# Designing a minibinder against a Fur family regulator

The target is a Fur family transcriptional regulator from Actinomycetes.

Target sequence: MRSVDPAVLLRRHGLRCTPGRLQALAMLSSSGVHQSSVEVFTQIRARGIPLDRATVYRNLETLEAVHLVHAVQGPGPKRYGIGSEPHPHTVCEECGRVDDLHGEQQRESVQRVMELSGLRPGATGSLLVYGRCAHCAA

Starting binder: MYKYEYKLIIEIPLEDITIKMIMYFYSDEELSEEYKKNLADKIRKALKEDYEKKGNKVKSIRVVLGLIKKKKKN

All structures and binding outcomes here are computed, and none has been checked by experiment.

## Variant 1

Is L39->A/Y51->L expected to enhance or reduce affinity relative to the parent, the best design so far?

Prediction: It is expected to reduce affinity. In the parent, here the starting binder, helix residue L39 rests against target L116 and S117, while Y51 contacts target Q105 and hydrogen-bonds to S109. The variant cannot be placed reliably on the target. Lost packing or the missing hydroxyl could be responsible, and neither change is kept.

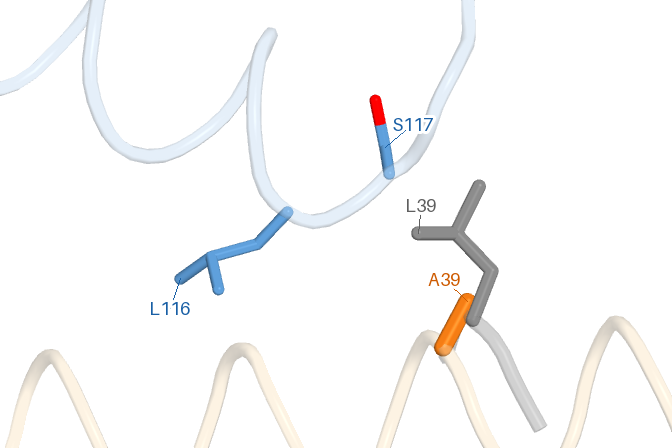
L39->A near target L116 and S117, with the old side chain gray, the new one orange and target residues blue. In every panel, a dashed line is a polar contact in that particular model; some don't hold up in repeat predictions, and the text doesn't count them.

## Variant 2

Is binding better after E5->M/M21->E, or not?

Prediction: It is predicted to be worse, with no dependable bound arrangement. Binder E5, on the first strand, has no lasting target contact, whereas M21, on the second, nestles against target S109, V110 and L127. Burying a charge there is the likelier problem, though neither change is tested alone.

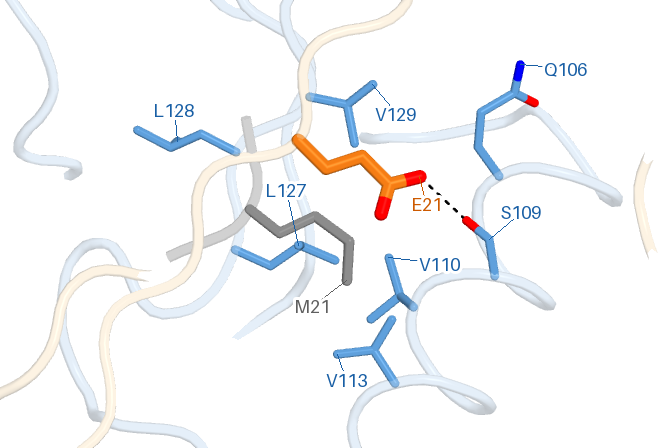
M21->E among target S109, V110, L127 and V129.

## Variant 3

Would A46->V/Y51->A bind the target better or worse than the parent?

Prediction: Worse, as modelled. On the parent's helix, A46 lies against target R112, and Y51 engages target Q105 and S109. Valine adds branched bulk that helices tend to dislike, while alanine removes the tyrosine ring and hydroxyl. Either could hurt, and the complex is too uncertain to show new contacts.

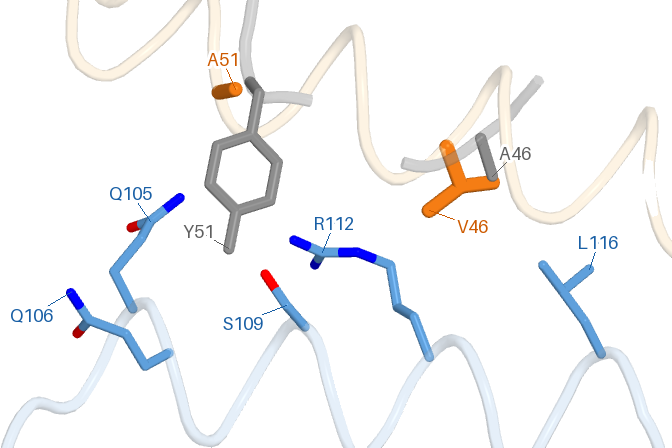
A46->V/Y51->A near target Q105, S109 and R112.

## Variant 4

Would you expect I22->E/K54->R to help this binder engage the target?

Prediction: No, computed engagement seems unaffected. Binder strand position 22 loses its packing against target L128 but retains its backbone hydrogen bond to S126. On the helix, R54 keeps the contact with target Q105 and adds a salt bridge to E108. The effects may cancel, or both may be minor. The parent stays.

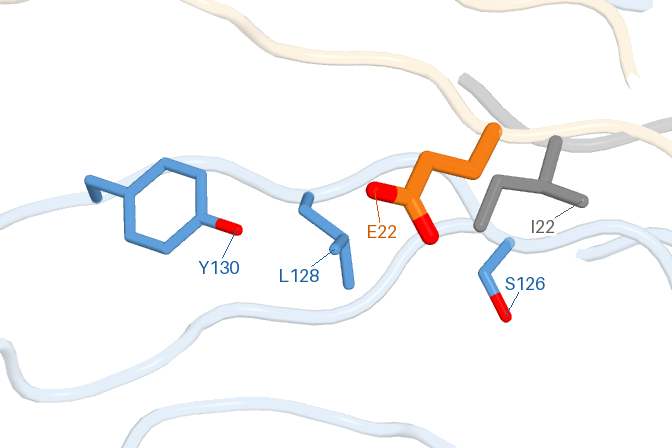
I22->E beside target S126, L128 and Y130.

## Variant 5

Does the Y24->E variant hold on to the target more tightly?

Prediction: Seemingly not; its predicted grip stays similar. Binder strand position 24 trades contact with target T124 for a backbone hydrogen bond to S126. Meanwhile, binder M21 loses target L127 and binder A46 loses target R112, possibly offsetting the new bond. The change is not adopted.

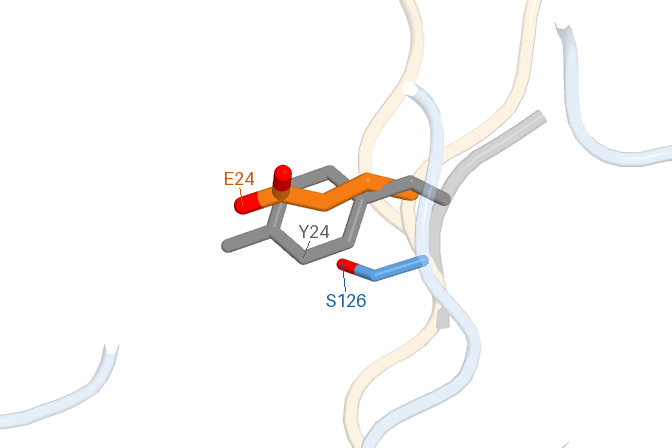
Y24->E near target S126, with the old binder overlaid on the new pose.

## Variant 6

What does Y35->I do to binding?

Prediction: Nothing notable; modelled binding holds steady. Binder helix residue Y35 hydrogen-bonds to the backbone of target S117, which an isoleucine side chain cannot do. New packing of binder I43 against target L116 and binder D50 against target R112 may compensate. The parent keeps its tyrosine.

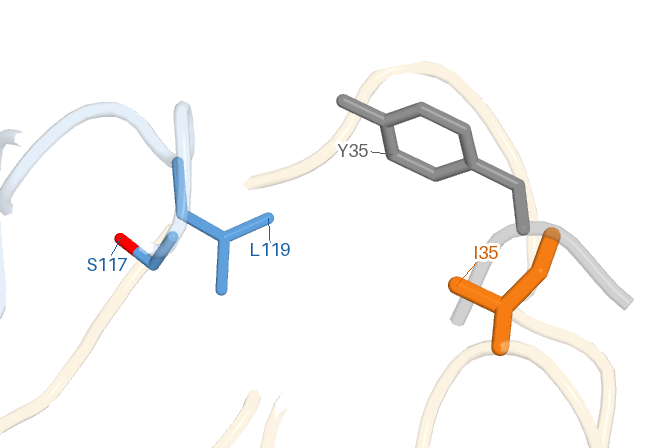
Y35->I near target S117 and L119.

## Variant 7

Is I43->L/Y51->L expected to enhance or reduce affinity?

Prediction: It is expected to reduce affinity, and no credible complex emerges. The parent's helix sets I43 against target V113 and Y51 against target Q105 and S109. Every replacement of Y51 so far has fared poorly, suggesting that its ring and hydroxyl matter, but another change has always come along.

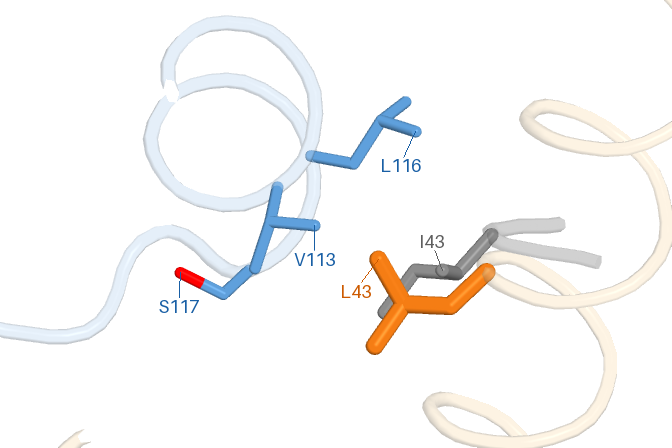
I43->L near target V113, L116 and S117.

## Variant 8

Is binding better after I22->A/L47->I, or not?

Prediction: No better; computed binding is about the same. Binder position 22 now pairs its backbone with target L128 instead of S126 and contacts Y130, while binder Y24 takes over S126. This suggests a shift in strand register, the alignment of paired strands. On the helix, I47 retains target S109 and also reaches R112. Neither change is kept.

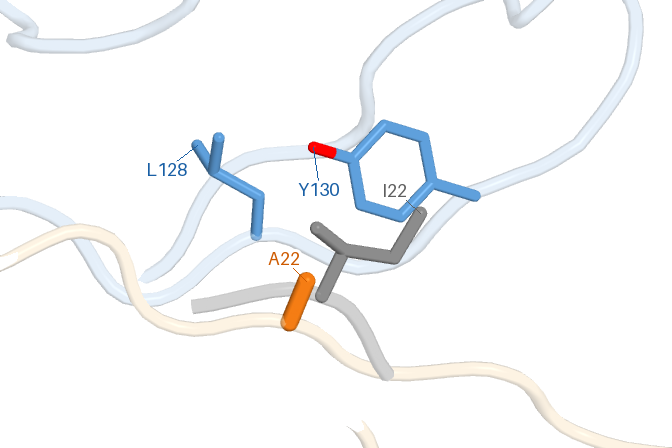
I22->A near target L128 and Y130, with the old binder overlaid on the new pose.

## Variant 9

Would N56->H bind the target better or worse than the parent?

Prediction: It is predicted to bind better and becomes the parent. Binder loop residue N56 only grazes target Q105, and H56 has no persistent contact, so local contacts do not explain the gain. Elsewhere, binder M21 exchanges target L127 for V129, binder M23 gains target V110, and binder Y24 pairs its backbone with target S126. The benefit may come indirectly, through a better-seated strand.

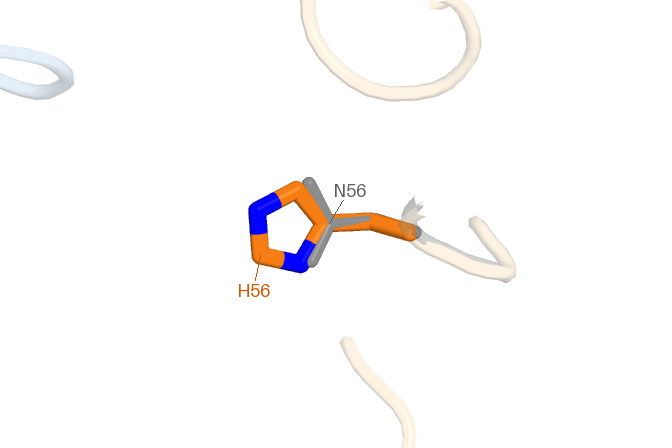
N56->H with the old binder overlaid on the new pose and no target residue close enough to draw.

## Variant 10

Would you expect Y24->E/Y26->V to help this binder engage the target?

Prediction: Yes, it is expected to help, and both changes carry forward. Binder E24 preserves the backbone bonds to target G122 and S126. Binder V26 gives up tyrosine's contacts with target P121, G122 and A123, but keeps the backbone bond to R120 and packs against that residue. Valine's preference for strands may contribute. Y24->E alone is neutral on an earlier parent, which leaves the credit here unsettled.

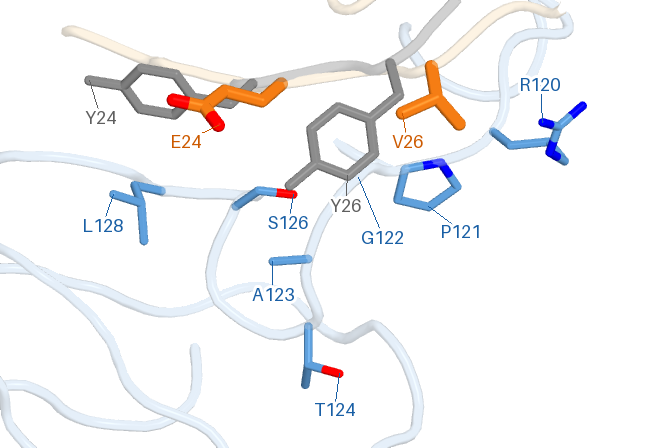
Y24->E/Y26->V along target R120, P121, G122 and S126.

## Variant 11

Does the F25->L variant hold on to the target more tightly?

Prediction: Seemingly yes; its modelled grip tightens, and it becomes the parent. On the binder's second strand, F25 touches target M114, L119 and R120, while L25 keeps M114 and L119. With no contact gained, a plausible reason is that the smaller leucine fits this hydrophobic patch more comfortably.

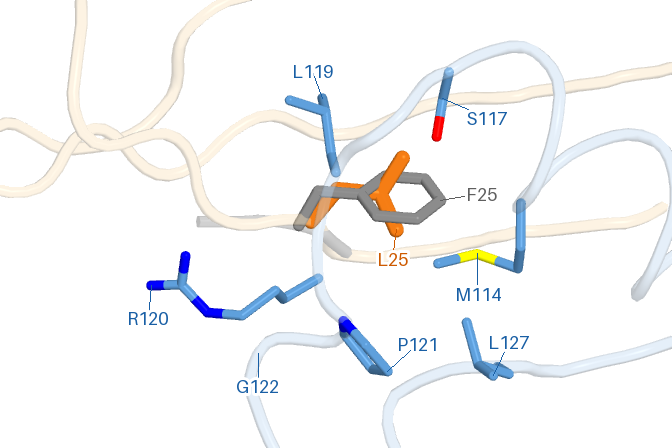
F25->L near target M114, L119 and R120.

## Variant 12

What does L8->E/D50->E do to binding?

Prediction: It greatly weakens predicted binding. Binder D50 forms a salt bridge from the helix to target R112. The longer E50 loses it, hydrogen-bonds to target S109 and approaches the like-charged E108. On the first strand, L8 skims target V113, whereas E8 makes no stable contact. Both charge repulsion and a disturbed binder core are possible causes.

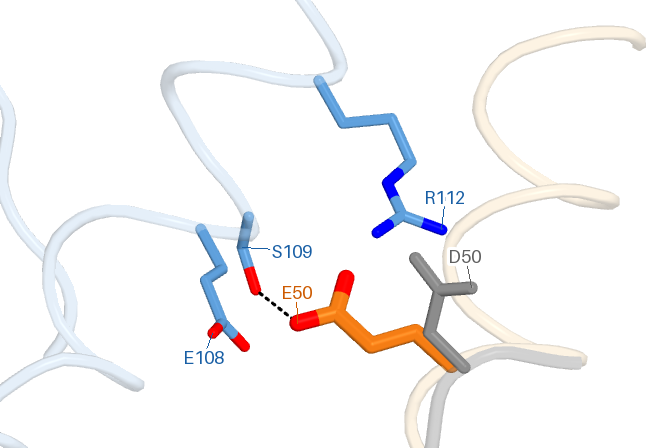
D50->E near target E108, S109 and R112, with the old binder overlaid on the new pose.

## Variant 13

Is A46->S/D50->N expected to enhance or reduce affinity?

Prediction: It is expected to reduce affinity. Binder S46 hydrogen-bonds to target R112 where alanine simply packs, but neutral N50 cannot keep the salt bridge. Binder I10 and L47 also lose target V113, and binder Y35 loses its bond to target S117, although binder Y6 gains packing. The new contacts apparently fail to cover these losses.

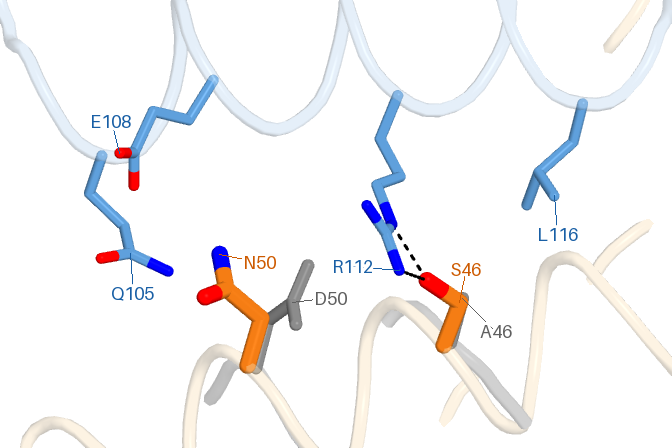
A46->S/D50->N near target Q105, E108 and R112.

## Variant 14

Is binding better after V26->E, or not?

Prediction: It is computed to be far worse. Binder E26 keeps the backbone bond to target R120 and even adds a salt bridge to it, while binder K54 gains one with target E108. Binder E24 loses a hydrogen bond to target S126, but the contacts do not explain so large a drop.

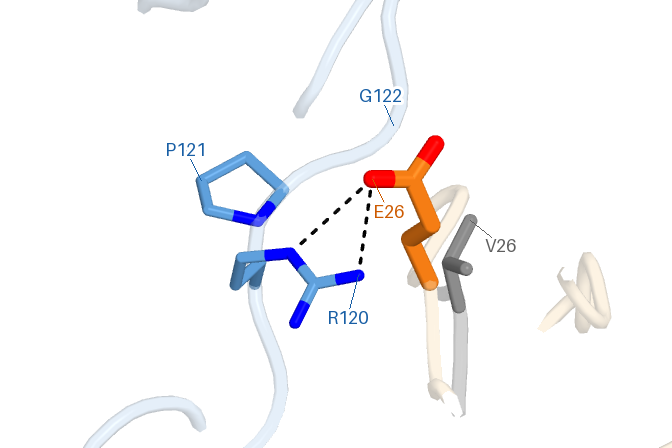
V26->E beside target R120, P121 and G122.

## Variant 15

Would I10->L/S27->T bind the target better or worse than the parent?

Prediction: Worse, as modelled. On the binder's strands, L10 largely loses isoleucine's contact with target V113, while T27 packs against target L119, which serine only brushes. Binder L47 also leaves V113 as binder L8 reaches it. A poorer fit around V113 may outweigh the gains, though the changes are not separated.

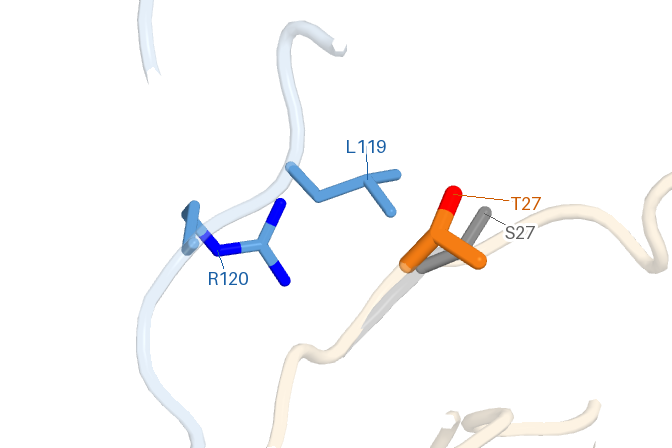
S27->T near target L119 and R120.

## Variant 16

Would you expect D28->E to help this binder engage the target?

Prediction: No, predicted engagement seems unaffected. Binder loop residue D28 forms a salt bridge with target R120, whereas E28 makes only glancing contact. That bridge therefore seems to contribute little, as is common for exposed charge pairs. The parent retains D28.

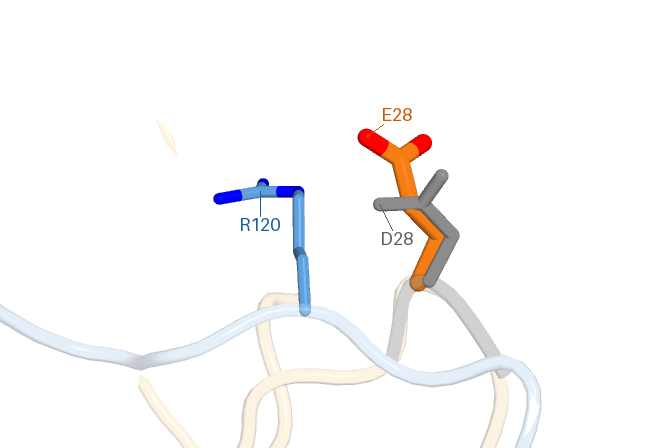
D28->E beside target R120.

## Variant 17

Does the M23->L variant hold on to the target more tightly?

Prediction: Seemingly not; its computed grip stays similar. Binder L23, on the second strand, retains target V113 and L127 but loses V110, and binder M21 loses target V129. Leucine appears to be an adequate hydrophobic substitute, but the parent keeps methionine.

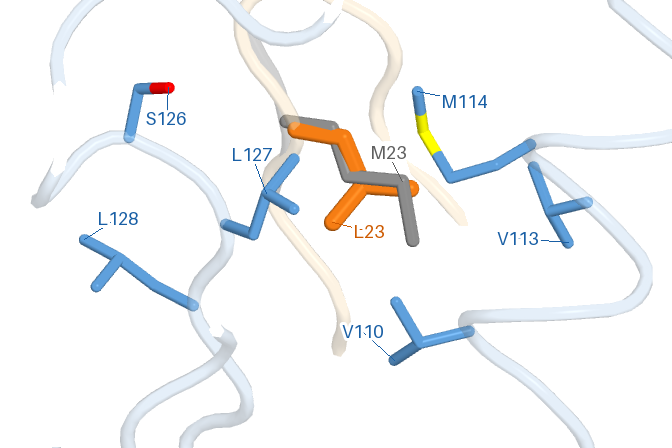
M23->L among target V110, V113 and L127.

## Variant 18

What does L25->Y/A46->F do to binding?

Prediction: It sharply weakens modelled binding, leaving no trustworthy complex. The parent's L25 fits against target M114 and L119, and its A46 against target R112. Both replacements bring large rings, so crowding at either site is plausible. That would agree with leucine outperforming phenylalanine at position 25.

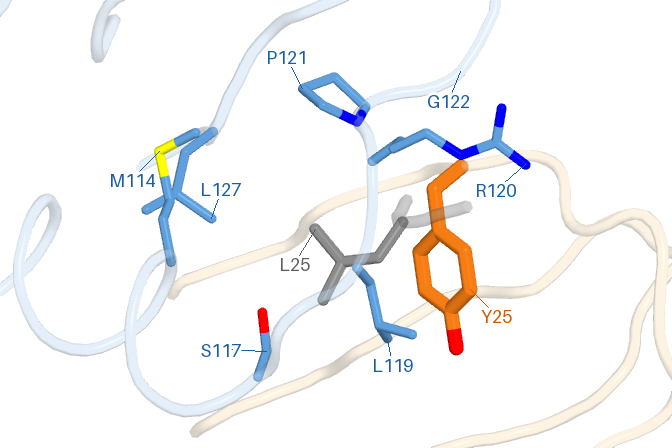
L25->Y near target M114, L119 and R120.

## Variant 19

Is M23->L/Y51->Q expected to enhance or reduce affinity?

Prediction: It is expected to reduce affinity greatly. Binder Q51 loses tyrosine's contacts with target Q105 and S109. Binder L23 keeps target V113 but exchanges V110 and L127 for M114, and binder M21 loses target S109 and V129. Since M23->L alone is neutral on this parent, Y51->Q is the likely cause, alone or in combination.

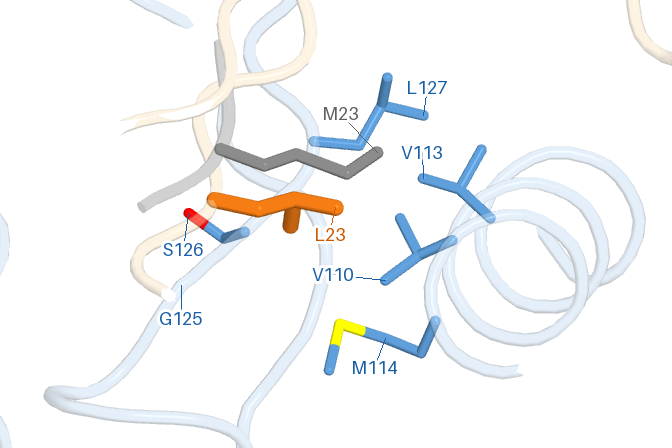
M23->L near target V110, V113, M114 and L127.

## The best design

Variant 11 is the best overall, carrying Y24->E/F25->L/Y26->V/N56->H, and is predicted to bind far better than the starting design.

Final sequence: MYKYEYKLIIEIPLEDITIKMIMELVSDEELSEEYKKNLADKIRKALKEDYEKKGHKVKSIRVVLGLIKKKKKN

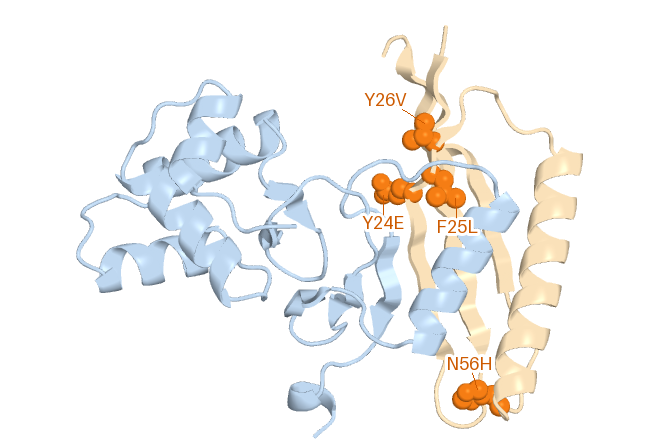
The final complex, with the target pale blue, the binder pale orange and side chains that differ from the start as orange spheres.

## What this target wants from a binder

The predictions favor a strand that pairs with the target's backbone, joining binder K20 to target Y130, I22 to L128, E24 to G122 and S126, and V26 to R120. Binder positions 22 and 24 tolerate quite different side chains, while position 26 strongly prefers valine to glutamate. Between them, binder M21, M23 and L25 supply medium-sized hydrophobic side chains for the target surface around V110, V113, M114 and L119. Leucine also serves at position 23.

On the binder's helix, the predictions favor tyrosine at 51 against target Q105 and S109. Paired changes point less firmly to a small residue at 46 and aspartate at 50, both facing target R112, and to keeping binder I10, L39 and I43 around target V113 and L116. Histidine is favored over asparagine at binder position 56, apparently indirectly, while the polar contacts of binder D28 and Y35 each seem dispensable.

The predictions disfavor variants that replace binder Y51, put charge at hydrophobic positions 8 or 21, or add large rings at 25 and 46. They also give no reason to pursue extra salt bridges for their own sake.